The target is a sortase from Pseudomonadota, and the site mixes several kinds of chemistry in a small area. At one edge sits an acidic residue, D5. Across a helix lies a basic one, R41, with small or polar neighbours: T40, S44, C47, G48 and N49. Beyond them, the loop from E173 to T178 offers exposed backbone, an acidic side chain at E173 and a greasy one at I174, with L111 close by. A binder here has to match charge at separate points, satisfy polar backbone, and still find enough nonpolar surface to bury.

Target sequence: MQIRDATLADVPAITRIYTESVRNGVASYELTPPGEAEMTRRFSTICGNGYPYLVAEADGKVMGYAYASAFRTRPAYRWSVEDSIYLDPEARGRGYGKALLHALIAGCETLGFRQMIAVIGGAHPASIAVHQKAGFVHSGMISGSGHKHGSWLDTVFMQRQLGEGKATDPDPEIYPGTLFMG

The starting binder is a 66-residue minibinder that meets this surface with two helices.

Starting binder sequence: MSPFTIEELDEIRSALRPLSRRLFAQASRNPGSPEARRAYRAARRLLKQASRLLLEQVDEEARRRQ

Backbone model:
Amino acid sequence: MQIRDATLADVPAITRIYTESVRNGVASYELTPPGEAEMTRRFSTICGNGYPYLVAEADGKVMGYAYASAFRTRPAYRWSVEDSIYLDPEARGRGYGKALLHALIAGCETLGFRQMIAVIGGAHPASIAVHQKAGFVHSGMISGSGHKHGSWLDTVFMQRQLGEGKATDPDPEIYPGTLFMG
Amino acid sequence: MSPFTIEELDEIRSALRPLSRRLFAQASRNPGSPEARRAYRAARRLLKQASRLLLEQVDEEARRRQ
């Protein structure tokens, strides 16, 4: 198992994995899977704004991916990121989610982000467990915030400090992304 | 029209991502260094520009296929 930066060549596999998640799961509240052109736009925007975007690879196959993105777009949020993790069904329950999340945490700490937030659709127990083991704590639940597959879904929020967290002020001249530097 | 292909832009972007991480670490270790801040900010701007040019090329190709 190797965790590495995603490249454009990974977008077909990323799209395939996300399509399955949109169609069959609740981790995403999207209802219609986006195509490769749209996924290329999303990938390029995330990378261009300085956020990590990672794949887990085994034997030349992409088994899953993870990325960080802005938690919210108002400038005061700029040191807070949201994590997103998606696995090929064949990779589930085999440590790929843990490996991706650990690498994403480390990458975001190295870049100087201060909080990571997980937004867990459908209160999915496996996602909650993976995040708990990575040091996330429960921060809240928004009941009935999504509707998919004929059911109302509760959305769980979990969070983890990155680096120095709120113990020190960030340096606004050394912001790790480009989203708010324009 | 960008003088670069989508593949060239992706290769440049892929190189700029680890460079940006290294330059961020350097600027963080040297908070009083204008040179370190300048280098880091330049790398971030280049990363955003490579992504913008790549997206422009992707959109242009999509228009040609319609």
């Amino acid at each position: 198992m190797q965790i590495r930066d995603a490249t454009l060549a990974d977008v077909p596999a990323i799209t395939r994995i996300y399509t399955e998640s949109v169609r069959n799961g609740v981790a995403s509240y999207e209802l219609t899977p986006p195509g490769e052109a749209e996924m290329t736009r999303r990938f390029s925007t995330i990378c261009g704004n300085g956020y990590p975007y990672l794949v887990a690879e085994a034997d030349g196959k992409v088994m899953g991916y993870a990325y960080a993105s802005a938690f919210r777009t108002r400038p005061a949020y700029r040191w807070s990121v949201e994590d997103s993790i998606y696995l090929d069904p064949e990779a589930r329950g085999r440590g790929y989610g843990k490996a991706l999340l650990h690498a994403l945490i480390a990458g975001c700490e190295t870049l100087g982000f201060r909080q990571m937030i997980a937004v867990i659709g459908g209160a999915h127990p496996a996602s909650i467990a993976v995040h708990q083991k990575a040091g996330f704590v429960h921060s809240g639940m928004i009941s009935g915030s999504g509707h998919k597959h004929g059911s109302w879904l509760d959305t769980v929020f979990m969070q983890r400090q990155l680096g120095e967290g709120k113990a020190t002020d960030p340096d606004p001249e050394i912001y790790p992304g480009t989203l708010f530097m324009g | 029209m960008s003088p670069f292909t989508i593949e060239e832009l992706d290769e440049i972007r892929s190189a700029l991502r680890p460079l940006s991480r290294r330059l961020f670490a350097q600027a963080s270790r040297n908070p009083g260094s204008p040179e370190a801040r300048r280098a880091y900010r330049a790398a971030r701007r280049l990363l955003k520009q490579a992504s913008r040019l790549l997206l422009e090329q992707v959109d242009e190709e999509a228009r040609r296929r319609q």

On the first helix, R17 and R21 pair with the target's D5, D10 hydrogen-bonds to the backbone of L8, R13 sits against F43 and S44, and F24 covers L111, I174 and their neighbours. On the second, Y40, R41, R44 and K48 reach the 173–178 loop, S51 hydrogen-bonds to the backbone of S44 and G48, L55 lies against R41 and S44, and D59 pairs with R41. All of this is computed, not measured: the structures are models, and the effect of each sequence change is inferred from how confident a structure prediction model is in the interface. The starting binder is the first current lead.

### Round 1: R to Y at position 37

The substitution is R to Y at position 37, on the binder's second helix, and it is predicted to impair binding. The arginine lies against the target's I174, and the tyrosine keeps that contact. Nearby, though, the binder's Y40 loses its hydrogen bond to the backbone of Y175. One likely factor is charge: tyrosine removes a positive group from the neighbourhood of the acidic E173. The current lead stays as it is.

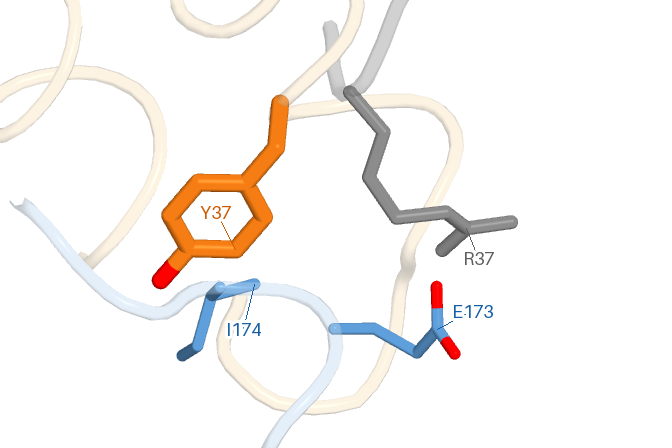
R to Y at position 37, with the old side chain in gray, the new one in orange, and the target's E173 and I174 in blue. Only one of the repeated predictions is pictured each time, with dashes for its possible hydrogen bonds; some don't hold up in repeat predictions, and the text doesn't count them.

### Round 2: F to V at position 24 with A to E at position 62

Two substitutions arrive together: F to V at position 24 on the first helix, and A to E at position 62 near the end of the second. Binding is predicted to improve with the pair, which becomes the current lead. The phenylalanine spans T110, L111, G112, I174 and P176, whereas the valine touches only L111. At the other end, A62 makes almost no contact with R41, and E62 forms a salt bridge with it. Y40 also gives up a hydrogen bond to the backbone of P176. The new opposite-charge pairing is a plausible source of the gain, but this round cannot separate it from the smaller side chain at 24.

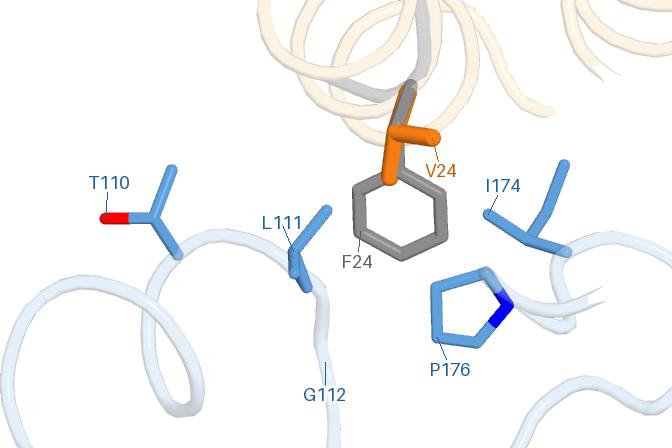
F to V at position 24, beside the target's T110, L111, G112, I174 and P176.

### Round 3: D to T at position 59

Here D becomes T at position 59, on the second helix and facing the target's R41. The model expects weaker binding than with the current lead, which is kept. The aspartate forms a salt bridge with R41; the threonine hardly reaches it. Threonine carries no charge, so the loss of that pairing probably accounts for the result, even with E62 still close to the same arginine.

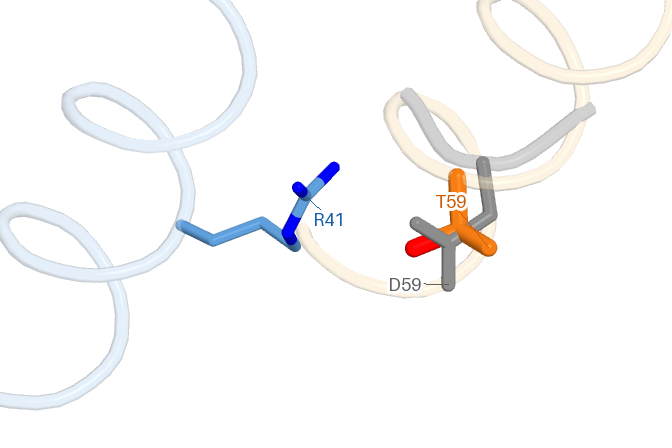
D to T at position 59, facing the target's R41.

### Round 4: Y to F at position 40

The substitution is Y to F at position 40, where the second helix meets the target's 173–178 loop. Predicted binding is essentially unchanged, and the current lead stays in place. Tyrosine rests on I174 and hydrogen-bonds to the backbone of Y175. Phenylalanine has no hydroxyl and loses that bond, but it touches Y175 and P176 as well as I174. The broader nonpolar contact may offset the missing hydrogen bond.

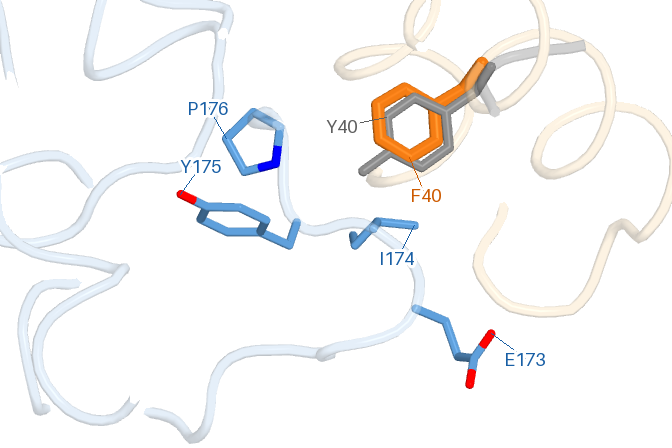
Y to F at position 40, near the target's E173, I174, Y175 and P176.

### Round 5: Y to P at position 40

The same position now goes from Y to P. Once more the prediction hardly moves, so the current lead is retained. This is harder to account for: the proline holds no lasting contact with the target, so both the packing on I174 and the hydrogen bond to Y175 are gone. Proline also usually fits poorly within a helix. The contacts do not show what compensates, and the result is better read as a puzzle than as a recommendation.

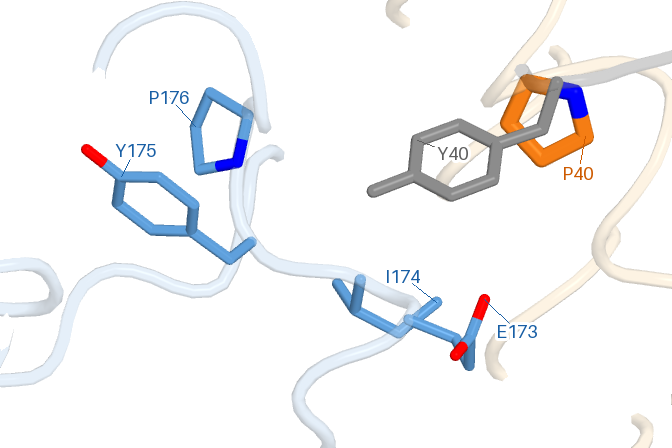
Y to P at position 40, near the target's E173, I174, Y175 and P176.

### Round 6: Y to I at position 40

Position 40 changes again, this time from Y to I, and the model predicts a severe loss of binding. The current lead is unchanged. Isoleucine still touches I174 but lacks the hydrogen bond to Y175. That cannot be the whole story, since proline loses more at this position at no predicted cost. What stands out lies elsewhere: R17, on the first helix, loses its salt bridge with D5 and its hydrogen bond to the backbone of Y53. New contacts from R13 to C47, R44 to Y175 and L47 to G48 do not make up for it. The drop probably reflects this wider shift, though why isoleucine would bring it about is unclear.

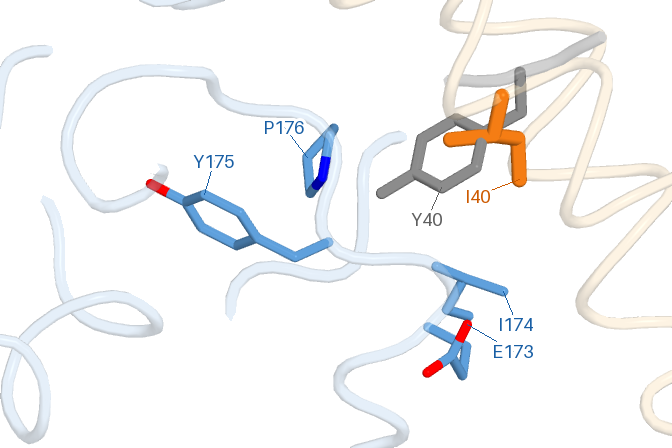
Y to I at position 40, near the target's E173, I174, Y175 and P176.

### Round 7: S to G at position 51 with D to T at position 59

This round combines S to G at position 51 with D to T at position 59, both on the second helix. Together they are predicted to impair binding badly, and neither is carried forward. In the current lead, S51 hydrogen-bonds to the backbone of S44 and G48, while D59 pairs with R41. With both changed, the model cannot place either new residue against the target with any confidence. Glycine has no side chain to hydrogen-bond with, and threonine has no charge to offer R41. The threonine alone costs less in round 3, so the glycine may add to the damage, but it is never tested by itself.

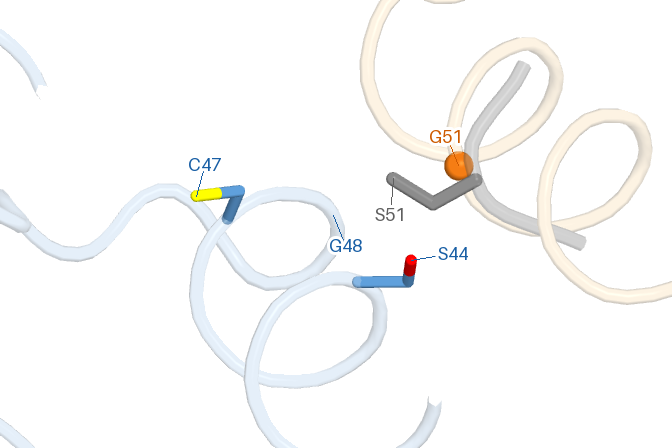
S to G at position 51, near the target's S44, C47 and G48.

### Round 8: A to G at position 15 with D to T at position 59

The pair is A to G at position 15, on the first helix, and D to T at position 59. The predicted loss is large, and the current lead holds. Residue 15 has no lasting contact with the target as either alanine or glycine, so any effect it has must be indirect; glycine tends to make a helix more flexible, which may matter here. At 59 the salt bridge with R41 disappears, and S51 loses its hydrogen bond to the backbone of S44. A27 gains contact with I174, which is evidently not enough. The two substitutions cannot be weighed separately.

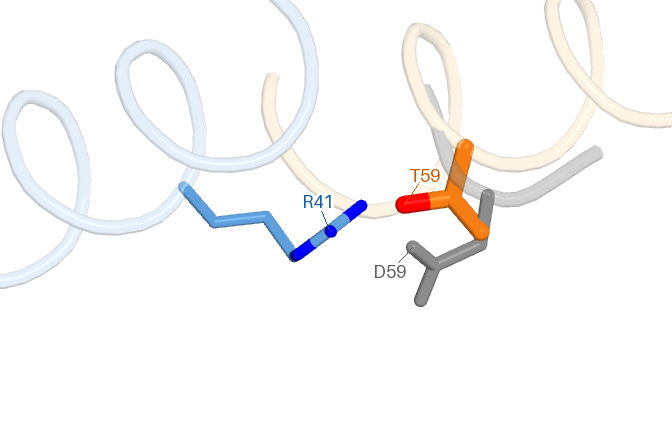
D to T at position 59, facing the target's R41.

### Round 9: D to V at position 10 with L to F at position 54

D to V at position 10, on the first helix, comes with L to F at position 54, on the second. Modelled binding falls sharply, and the current lead remains. D10 hydrogen-bonds to the backbone of L8 and lies against that residue, while L54 only grazes L8, T40 and S44. Neither replacement settles into a trustworthy position in the model. Valine's side chain cannot form hydrogen bonds, which may be part of the problem, but the share owed to each substitution is unknown.

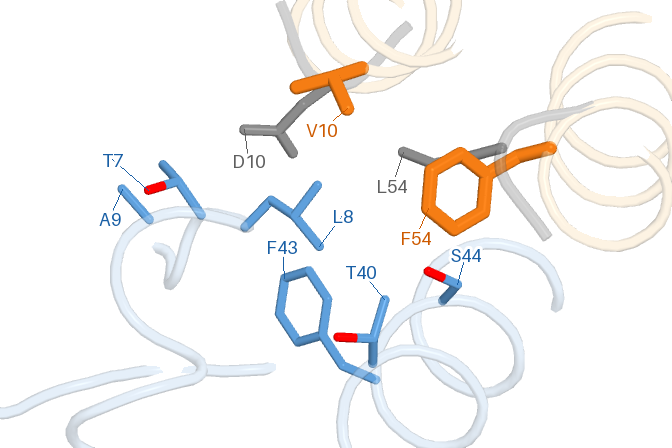
D to V at position 10 and L to F at position 54, near the target's T7, L8, A9, T40, F43 and S44.

### Round 10: L to V at position 55

L becomes V at position 55, on the face of the second helix that looks onto R41 and S44. This is predicted to improve binding, and the valine joins the current lead. The leucine touches both target residues; the valine keeps R41 and lets go of S44. In exchange, A27 now meets I174 and V58 meets A37. A plausible reading is that the smaller side chain lets the helices settle closer at other points.

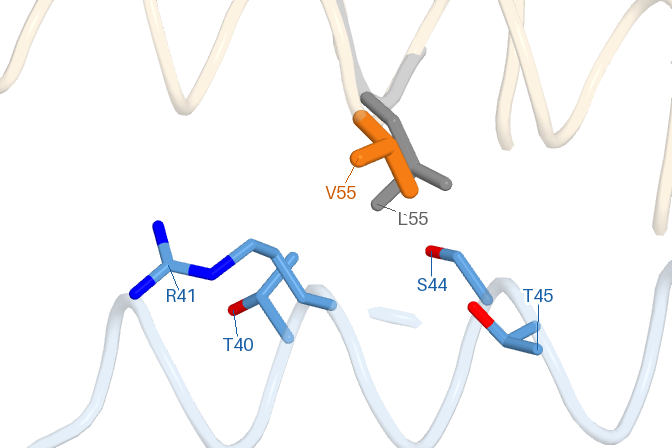
L to V at position 55, near the target's T40, R41, S44 and T45.

### Round 11: R to K at position 37

Position 37 returns, now going from R to K. The model sees no real difference, so the arginine stays. In the current lead R37 pairs with E173 and rests on I174. Lysine does both and adds a salt bridge with D171. Keeping the positive charge probably explains the even result, in line with the poorer showing of tyrosine here.

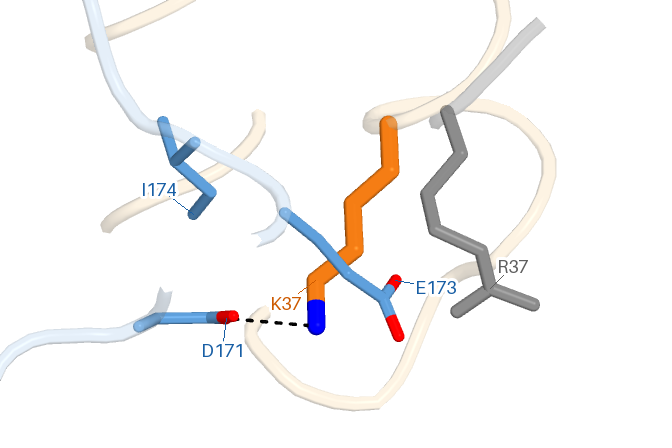
R to K at position 37, near the target's D171, E173 and I174.

### Round 12: L to F at position 54 with D to T at position 59

L to F at position 54 is paired with D to T at position 59. Predicted binding drops heavily, and the current lead stands. The phenylalanine gains contact with L8, T40 and S44, where the leucine does little. Meanwhile, the threonine all but loses R41, and the first helix suffers: D10 loses its hydrogen bond to the backbone of L8, R13 its contact with F43, and R17 its packing against D5. The larger ring may push the helices out of place, though the lost charge at 59 contributes an unknown part.

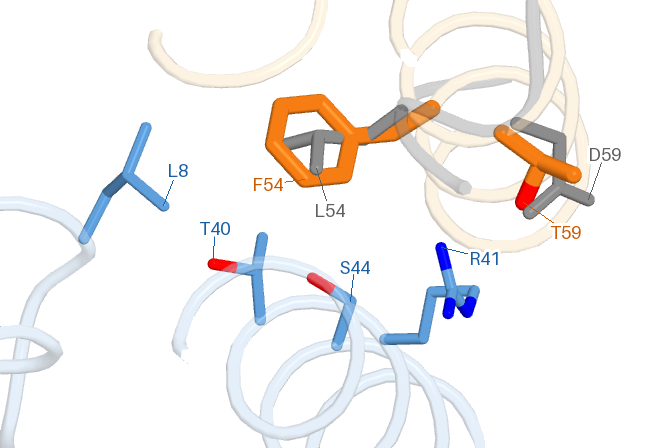
L to F at position 54 and D to T at position 59, near the target's L8, T40, R41 and S44.

### Round 13: I to L at position 6

Near the start of the first helix, I becomes L at position 6. Binding is predicted to stay level, and the current lead keeps its isoleucine. Both side chains only brush the target's L8. They are equally nonpolar and alike in size, so a neutral result is unsurprising.

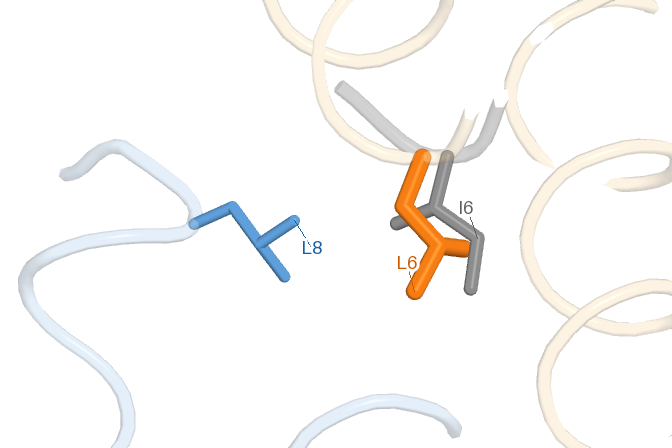
I to L at position 6, beside the target's L8.

### Round 14: E to W at position 62

E gives way to W at position 62, where the glutamate pairs with R41. The model predicts poorer binding, and the glutamate stays. Tryptophan finds no lasting contact with the target, and V58 loses its touch on A37. The missing negative charge is the likeliest cause. This also supports E62 as a useful part of the current lead, although it leaves the role of V24 open.

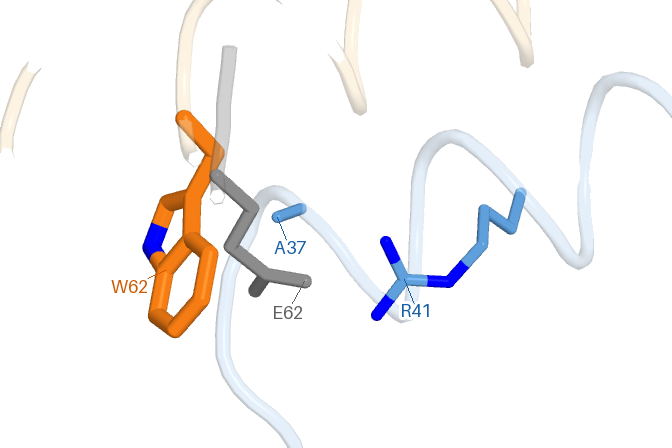
E to W at position 62, near the target's A37 and R41.

### Round 15: S to T at position 14 with K to Q at position 48

The two substitutions are S to T at position 14, on the first helix, and K to Q at position 48, on the second. Their combined effect is predicted to be negligible, and the current lead is kept. Residue 14 scarcely meets T7 in either form. At 48, lysine hydrogen-bonds to N49 and lies against T178; glutamine keeps only the second contact. That hydrogen bond may therefore matter little, unless the two changes offset each other.

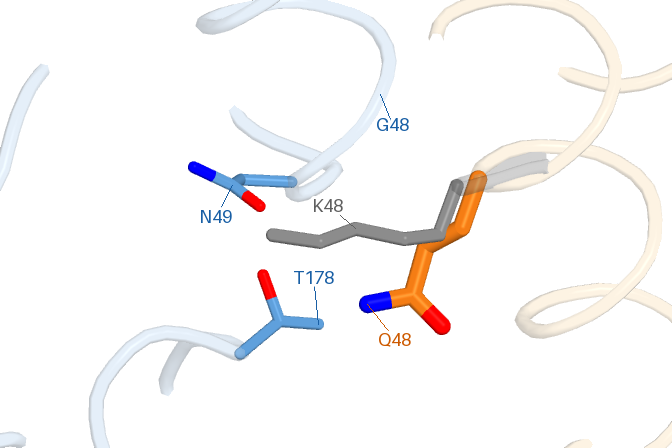
K to Q at position 48, near the target's G48, N49 and T178.

### Round 16: R to M at position 13

R becomes M at position 13, on the part of the first helix that faces F43 and S44. Binding is predicted to improve, and the methionine enters the current lead. The arginine's hydrogen bond to S44 and its contact with F43 are lost, but methionine touches S44 and C47. L47 now reaches G48, V58 reaches R41, and S51 bonds to S44 through its own backbone instead of its side chain. R44 loses T178. An uncharged, flexible side chain probably suits this patch, which has no acidic residue for an arginine to pair with.

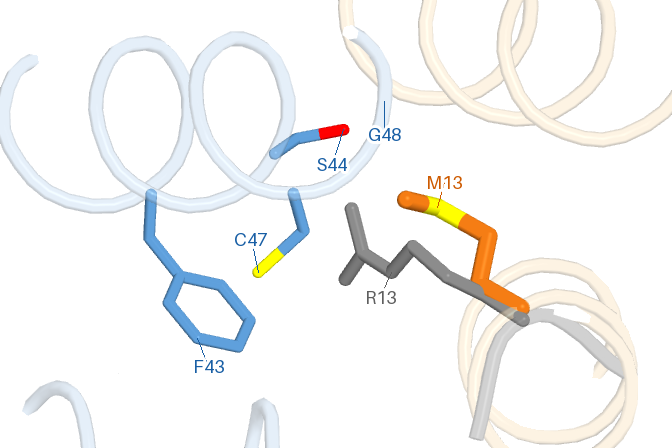
R to M at position 13, near the target's F43, S44, C47 and G48.

The last current lead is the best design overall, with M13, V24, V55 and E62. It is predicted to bind far better than the starting binder, and its interface is modelled with confidence.

Final binder sequence: MSPFTIEELDEIMSALRPLSRRLVAQASRNPGSPEARRAYRAARRLLKQASRLLVEQVDEEERRRQ

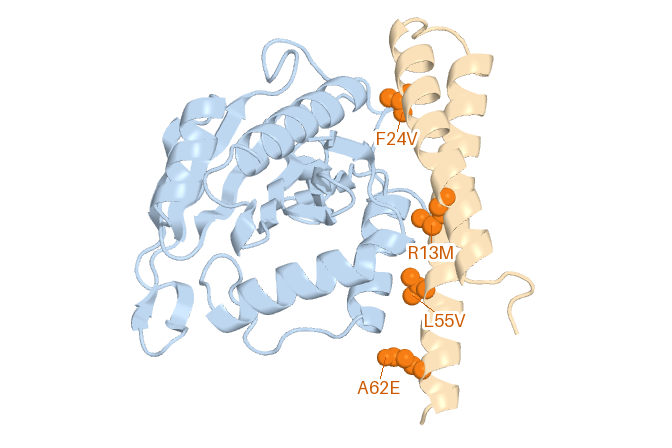
The whole final complex, with the target in pale blue, the binder in pale orange, and the side chains that differ from the start as orange spheres.

### What this target wants from a binder

The predictions favor negative charge opposite the target's R41. D59 and E62 both pair with it, and replacing either one alone with an uncharged residue is predicted to hurt. At the other edge, R17 and R21 offer positive charge to D5. Neither is substituted directly, but two of the heavy losses coincide with R17 losing contact with D5, so both are sensible to keep.

Along the 173–178 loop, position 37 favors a positive side chain near E173: arginine and lysine are level, and tyrosine is worse. R41, R44 and K48 also serve this loop, and only K48 is varied, without clear effect. Position 40 resists a simple rule. Tyrosine, phenylalanine and even proline come out alike, while isoleucine is much worse.

Against the target's central helix, modest nonpolar side chains do well: valine over leucine at 55, and methionine over arginine at 13. Valine at 24 belongs to a successful pair, but its own contribution is unproven.

Some cautions rest on combined substitutions. Phenylalanine at 54 appears in two poor pairs, and valine at 10, glycine at 51 and glycine at 15 in one each, so each is a risk, not a proven fault. The safest course the predictions suggest is to keep the charge pairs at both edges, keep the side chains between them compact, and be wary of any change that disturbs how the two helices sit together.